Shaping a minibinder against a WG repeat-containing protein

We start with an 84-residue minibinder, largely helical, that has no settled way of sitting on its target, a WG repeat-containing protein from Advenella mimigardefordensis. None of these binders has been made or tested; the structures and the effects on binding are all computed.

Here is the target, which may be one domain of the protein: MNNFKSIVALTLLLSVAHPVWAKSDGGDGPRLVRDNEGWVYVDRDNRPVLRPYIFDNGPDYFEEGLARFVENGKMGFHDKALNIIIPAKYDFVYPFENGIASAGTRCRTQKHGEHSSVFCEKWENVHKPKESGRPG

And here is the starting binder: NRRYLRPYVPEIFRRVVPRIEGVEDEEERFEIIEETIEEFAREKGLEGLTEDDYEYLFQMIQFRLQRYKIGNPDEHLQEILARP

Predicted structure:
Amino acid sequence: MNNFKSIVALTLLLSVAHPVWAKSDGGDGPRLVRDNEGWVYVDRDNRPVLRPYIFDNGPDYFEEGLARFVENGKMGFHDKALNIIIPAKYDFVYPFENGIASAGTRCRTQKHGEHSSVFCEKWENVHKPKESGRPG
Amino acid sequence: NRRYLRPYVPEIFRRVVPRIEGVEDEEERFEIIEETIEEFAREKGLEGLTEDDYEYLFQMIQFRLQRYKIGNPDEHLQEILARP
Repeated sequence: MNNFKSIVALTLLLSVAHPVWAKSDGGDGPRLVRDNEGWVYVDRDNRPVLRPYIFDNGPDYFEEGLARFVENGKMGFHDKALNIIIPAKYDFVYPFENGIASAGTRCRTQKHGEHSSVFCEKWENVHKPKESGRPG
Repeated sequence: NRRYLRPYVPEIFRRVVPRIEGVEDEEERFEIIEETIEEFAREKGLEGLTEDDYEYLFQMIQFRLQRYKIGNPDEHLQEILARP
């Protein structure tokens, strides 16, 4: 059924980028979809929950069970259940490795050819909260 | 998913560290990292790597470099270089 006529009439650019809509209601977990601002996790009512940081042309990878997200221009980390583990209070964060992530304040991105680098006035180590040591 | 490339990062990093020691120019450091990745890929016979694969490895090396610079860089570097 064509339930999106009013949505299609709202924007011309959305005529080819339909919202992902699960007709079956078996899932109660968050879904990753694409909207006008990019990738976003939504609940079953299509309400935004969390915006992942974009790396490698897609949502950030999970490293040590945590992935980066962006909220109000700040970065933090969430787990696979979308619990916020490290609040979004840094201007930029690197992924976790060996329980530590570098977090920056007052940052800018500088492009150099095809590479980009993030320069921050202040960096600090953020430690992963305690958990059982399981590989992978 | 480029996570299959992650196991190569420690060895590439070990090769990069001594090559960038004392190199203050960011552009020169980037070139050394890129060359080290390309040399490693040839040595290991990693064929079919895309530009996105090389960028992933480059960023993973940058992540390690940044993390160890913030802590105690000399202590962290000595610890990394002393490992097999």

Every change is to the binder. Each trial is built on, and compared with, the best design so far, which we call the template.

The first trial puts methionine in place of Gln66, in the third helix, where we have no dependable contacts to go on. Predicted binding is lower than for the template. The variant finds no settled position either, so the structures offer no reason, and we keep glutamine.

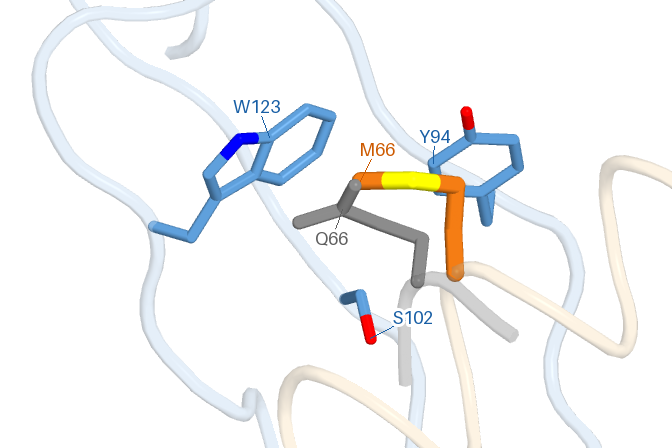
Methionine in place of Gln66, with the old side chain gray, the new one orange, and target residues Tyr94, Ser102 and Trp123 blue. In every panel, a dashed line is a polar contact in that particular model; the discussion ignores those that don't recur across predictions.

Next comes leucine in place of Glu34, in the second helix, again with no known partner. The affinity prediction is flat. Trading a charge for a greasy side chain leaves the placement uncertain, and the template stays.

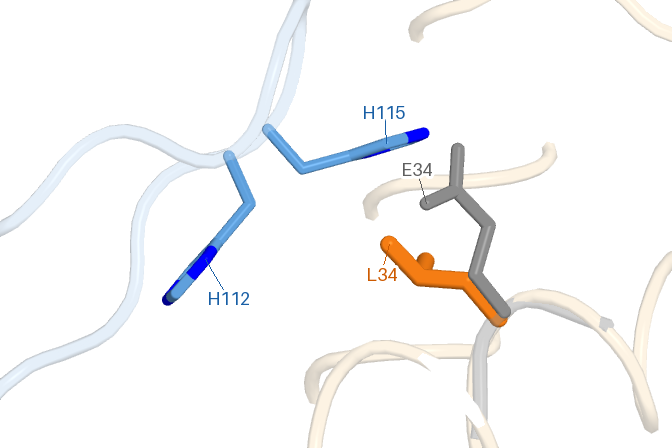
Leucine in place of Glu34, shown in superimposed designs with target residues His112 and His115.

Now we try aspartate in place of Glu27, in the second helix, with valine in place of Phe58, in the third. Neither original has reliable contacts. Modelled binding is worse, and the binder remains unplaced. Both newcomers are less comfortable in helices, which may contribute, but we cannot separate them. We keep neither.

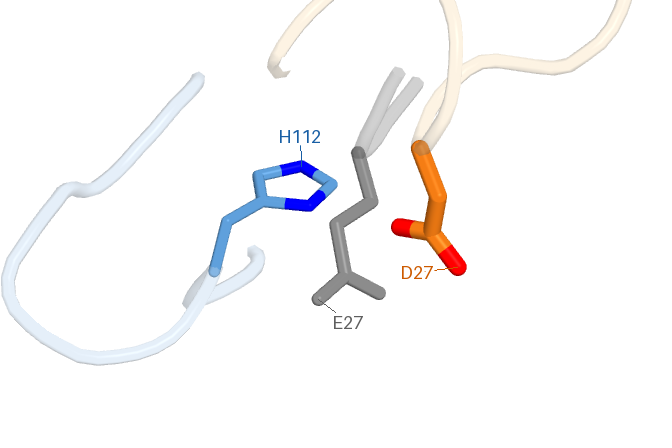
Aspartate in place of Glu27, with target residue His112.

The fourth trial pairs serine in place of Asp52 with methionine in place of Gln66, both in the third helix of the still unplaced binder. Predicted binding deteriorates, and no clear pose emerges. Methionine fared poorly alone, so we need not blame the serine. The pair is dropped.

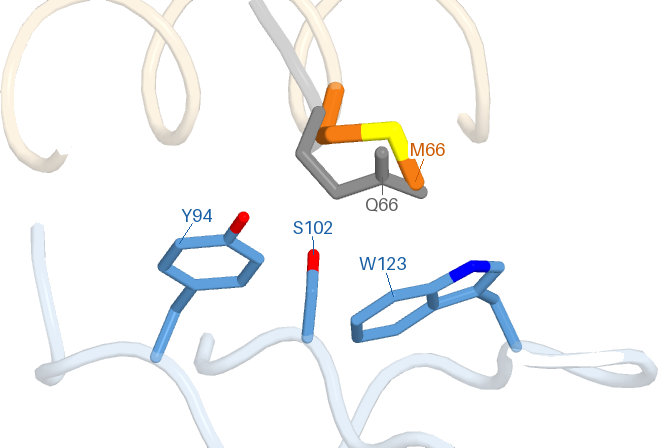
Methionine in place of Gln66, with target residues Tyr94, Ser102 and Trp123.

Take phenylalanine in place of Asn1, at the start of the chain, and methionine in place of Phe63, in the third helix. We cannot say what the originals touch. In the computation, this looks like a wash. There is still no trustworthy interface to interpret, and the template stands.

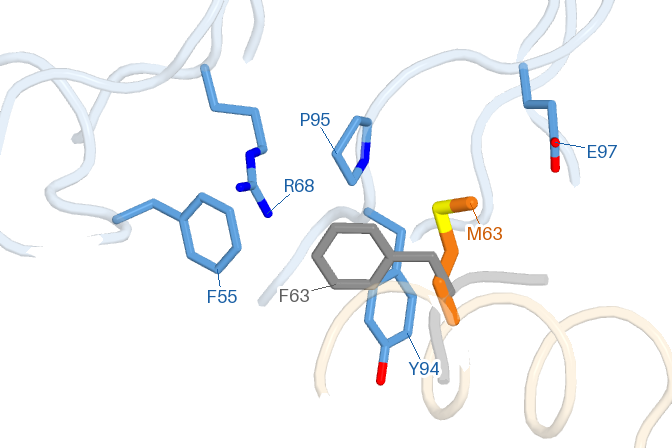
Methionine in place of Phe63, with target residues including Phe55, Tyr94 and Pro95.

In the first helix, we put glutamine in place of both Arg3 and Arg6, whose partners are likewise unknown. Predicted binding strength seems level with the template. Removing these positive charges does not settle the binder, and the arginines stay.

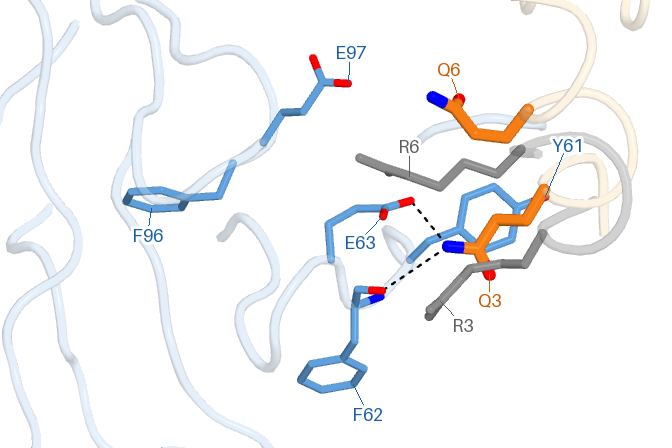
Glutamine in place of Arg3 and Arg6, with target residues including Tyr61, Glu63 and Glu97.

The seventh trial has methionine in place of Phe30, in the second helix, and histidine in place of Gln66, neither with established contacts. Predicted affinity goes up, and the binder now takes a definite position. Met30 lies against the target's Gln110, His112 and Ser117. His66 nestles against the target's Tyr94, Ser102 and Trp123, and hydrogen bonds to that serine. A polar ring plausibly suits this mix of aromatics and a hydroxyl, though the credit belongs to the pair. This becomes the template.

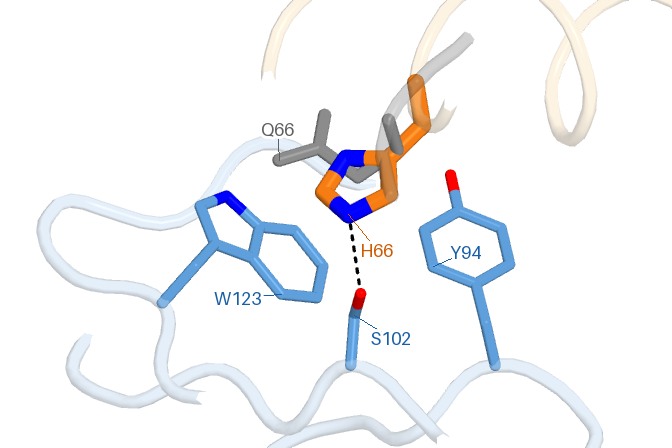
Histidine in place of Gln66, with target residues Tyr94, Ser102 and Trp123.

Along the second helix, we try asparagine in place of Glu26, which rests on the target's Phe119, and leucine in place of Met30, with the contacts we just saw. Computed binding is on par with the template. Asn26 stays on Phe119, and both it and the binder's Glu27 hydrogen bond to the target's Gln110. Leu30 keeps His112 and Ser117 but lets go of Gln110, while the binder's Asn1 slips off the target's Tyr61. Gains and losses may cancel, and the template is unchanged.

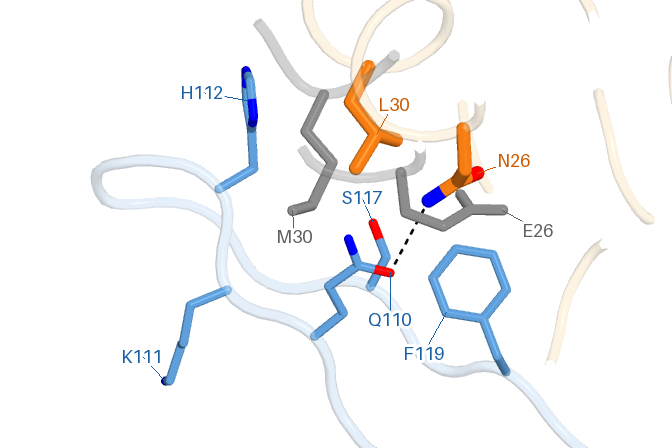
Leucine in place of Met30 and asparagine in place of Glu26, with target residues including Gln110, His112, Ser117 and Phe119.

Next is tyrosine in place of Arg3, with leucine in place of Glu31 in the second helix. The arginine leans on the target's Tyr61 and forms a salt bridge with its Glu63; the glutamate only grazes its His112. Predicted binding deteriorates sharply, and the defined pose is gone. Losing the salt bridge is a plausible cause, but the leucine could matter too. We discard both.

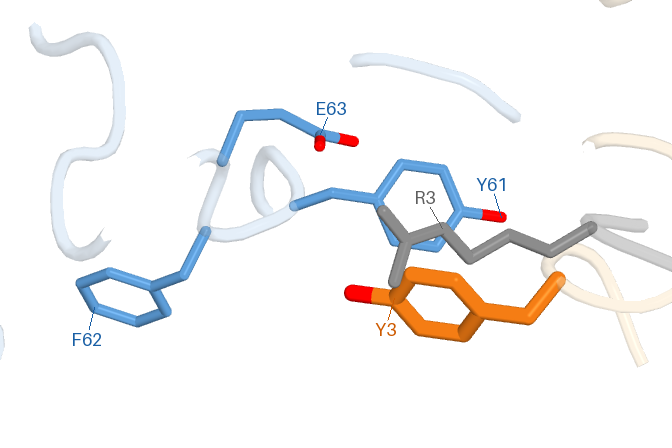
Tyrosine in place of Arg3, with target residues Tyr61, Phe62 and Glu63.

Consider serine in place of Phe58, whose ring lies against the target's His115. In the model, this looks like a major downgrade. The binder no longer holds a clear position, probably because a small polar side chain cannot supply the broad surface that the histidine rests on. Phenylalanine stays.

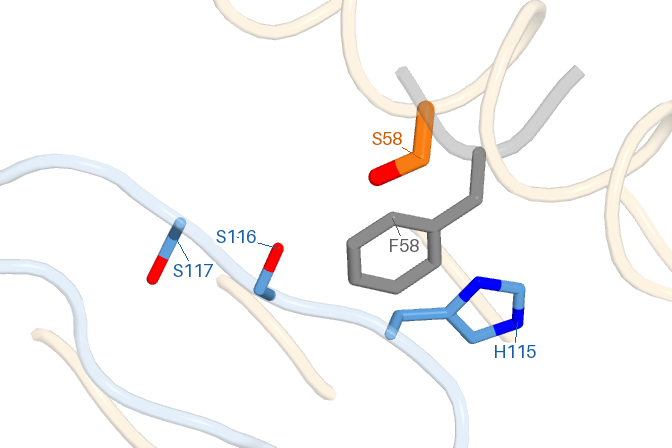
Serine in place of Phe58, with target residues His115, Ser116 and Ser117.

Staying in the third helix, we put arginine in place of Tyr56, which contacts the target's Phe55 and Asp56, and leucine in place of Ile70, which has no steady partner. Predicted binding is lower, and the placement becomes uncertain. Arginine might seem a match for that aspartate, but the tyrosine's ring packing may be worth more. The effects are not separated, and neither change is kept.

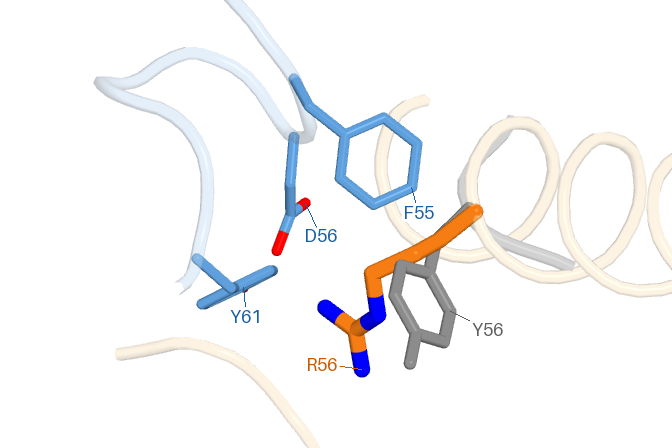
Arginine in place of Tyr56, shown in superimposed designs with target residues Phe55, Asp56 and Tyr61.

The twelfth trial has isoleucine in place of Glu27, which brushes the target's Gln110, Lys111 and His112, and aspartate in place of Glu55, in the third helix, which touches and hydrogen bonds to its His115. The affinity prediction rises. Ile27 packs against Gln110 and His112, and Asp55 preserves both interactions with His115. The binder's Met30 also reaches the target's His115 and Ser116, and Glu26 forms a salt bridge with the target's Arg108. A snugger fit along this strand may explain the gain, without singling out either change. We carry both forward.

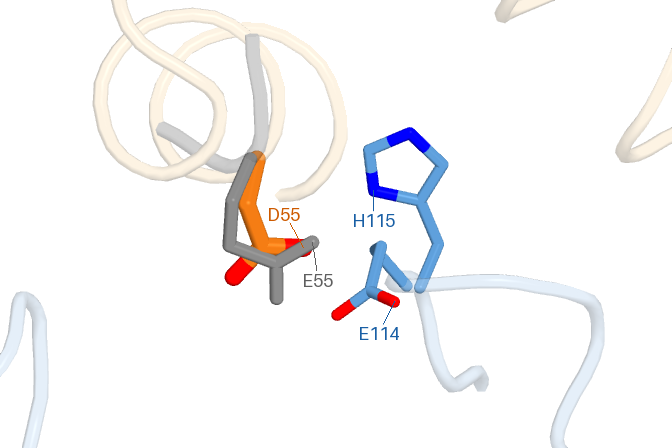
Aspartate in place of Glu55, with target residues Glu114 and His115.

Now try lysine in place of Glu31, which by this point touches and hydrogen bonds to the target's His112, and valine in place of Phe58, still on its His115. Modelled binding is far worse, with no reliable pose. Reversing the charge and removing the ring plausibly disturb both histidine contacts. The serine trial makes position 58 a suspect, but does not clear the lysine. The template stays.

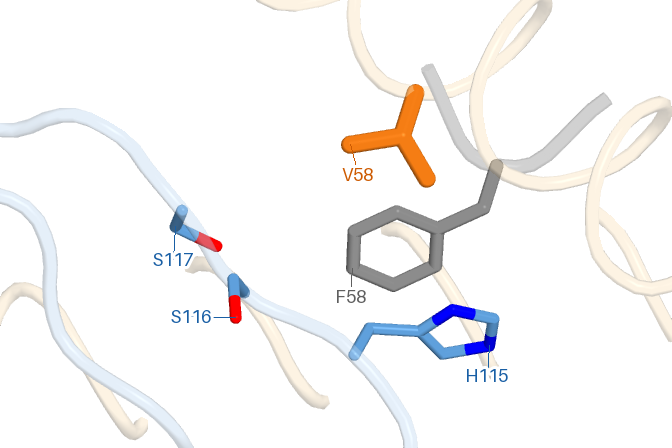
Valine in place of Phe58, with target residues His115, Ser116 and Ser117.

Then comes aspartate in place of His66, the ring sitting among the target's Tyr94, Ser102 and Trp123. Predicted binding falls steeply. Asp66 touches and hydrogen bonds to Tyr94, but loses the other partners. Elsewhere, the binder's Met30, Gln62 and Phe63 lose contacts with the target's His115, Ser117 and Pro95, respectively. A short, charged side chain probably cannot fill this aromatic site, and the wider interface loosens. We keep histidine.

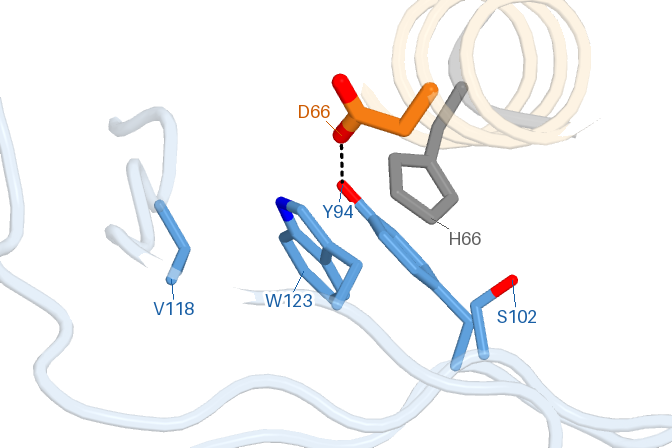
Aspartate in place of His66, with target residues Tyr94, Ser102, Val118 and Trp123.

In the opening loop, we put leucine in place of Arg2. The arginine packs and forms a salt bridge with the target's Asp56, and makes backbone hydrogen bonds to that residue and Tyr61. The computation suggests a downgrade. Leu2 merely skims Tyr61, and a new salt bridge from the binder's Arg64 to the target's Glu97 does not compensate. The likely cost is the lost hold on Asp56, and leucine is set aside.

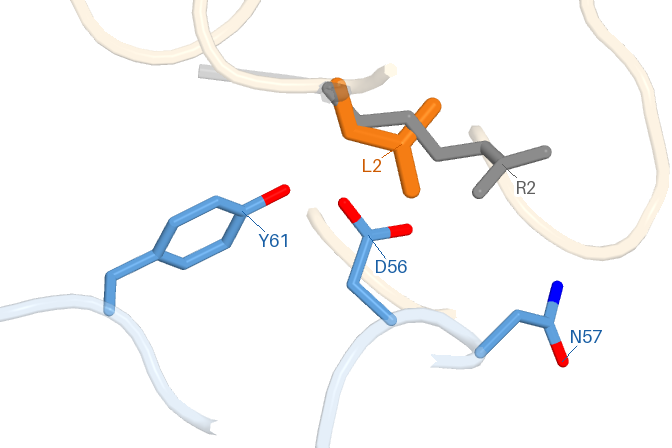
Leucine in place of Arg2, with target residues Asp56, Asn57 and Tyr61.

In the loop after the third helix, we try leucine in place of Asn72, which has no consistent target contact. Predicted binding is far higher than for the template. Leu72 settles against the target's Ile100, and pairing these hydrophobic side chains probably helps. The binder's Arg64 also bridges to the target's Glu97. The gain comes despite the binder's Asp74 approaching that same negative charge, and His66 easing off the target's Ser102. This is our new template.

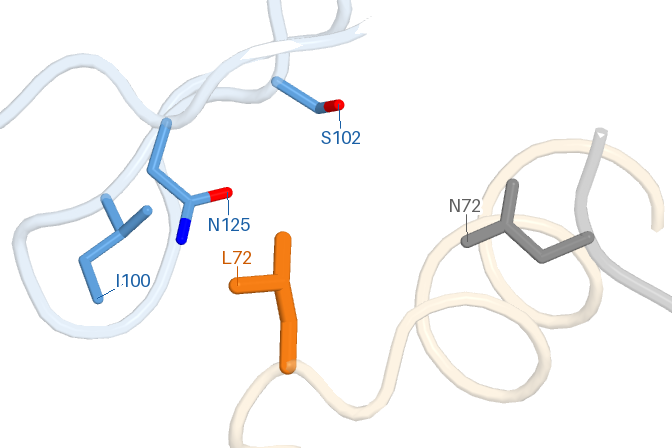
Leucine in place of Asn72, shown in superimposed designs with target residues Ile100, Ser102 and Asn125.

We turn to serine in place of Arg2, with its ties to the target's Asp56 and Tyr61, and glutamine in place of Ile70, which lightly touches the target's Ser102 and Asn125. Predicted affinity goes up. Ser2 keeps a backbone hydrogen bond to Asp56, and the binder's Arg3 adds its own. Gln70 only grazes the target's Ser102 and Trp123, but His66 packs on Ser102 again, and the binder's Pro73 meets the target's Asn98. So the salt bridge at position 2 appears dispensable; the backbone bond, which leucine lost, may matter more. We keep both changes without knowing their shares.

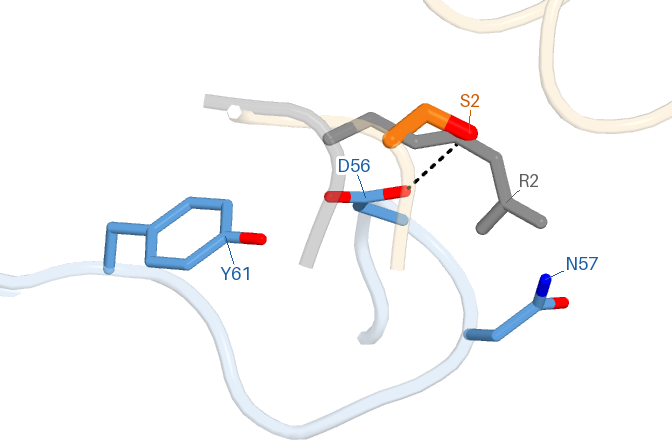
Serine in place of Arg2, with target residues Asp56, Asn57 and Tyr61.

That gives the best design overall, with a well-defined modelled interface and predicted binding far better than at the start. It carries Ser2, Ile27, Met30, Asp55, His66, Gln70 and Leu72.

Its sequence is: NSRYLRPYVPEIFRRVVPRIEGVEDEIERMEIIEETIEEFAREKGLEGLTEDDYDYLFQMIQFRLHRYKQGLPDEHLQEILARP

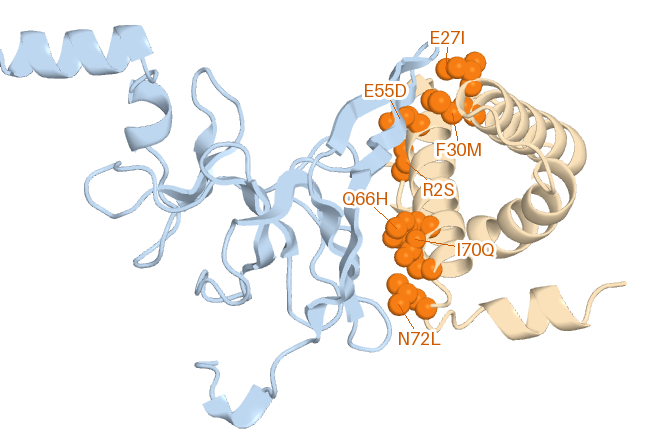
The final complex, with the target pale blue, the binder pale orange, and side chains that differ from the start as orange spheres.

So what does this target want? The predictions favor a third helix that presents rings: His66 among the target's Tyr94, Ser102 and Trp123, and Phe58 against its His115, supported by a hydrogen bond from Asp55. The binder's Tyr56 and Phe63 also pack against the target's Phe55 and Tyr94, respectively, though neither was tested alone. From the second helix, the predictions favor nonpolar side chains at 27 and 30 against the strand bearing the target's Gln110 and His112, with Glu31 as a hydrogen bonding partner. They strongly favor leucine at 72, although its contact with the target's Ile100 is not evident in the final model.

Around those anchors, the favored design offers backbone hydrogen bonds from positions 2 and 3 to the target's Asp56, Arg3 and Arg6 to its Glu63, and Arg64 and Arg67 to its Glu97. The predictions argue against shrinking Phe58, against aspartate or methionine at 66, and against leucine at 2. More tentatively, since those changes came in pairs, they discourage tyrosine at 3, arginine at 56, and giving up the acid at 31.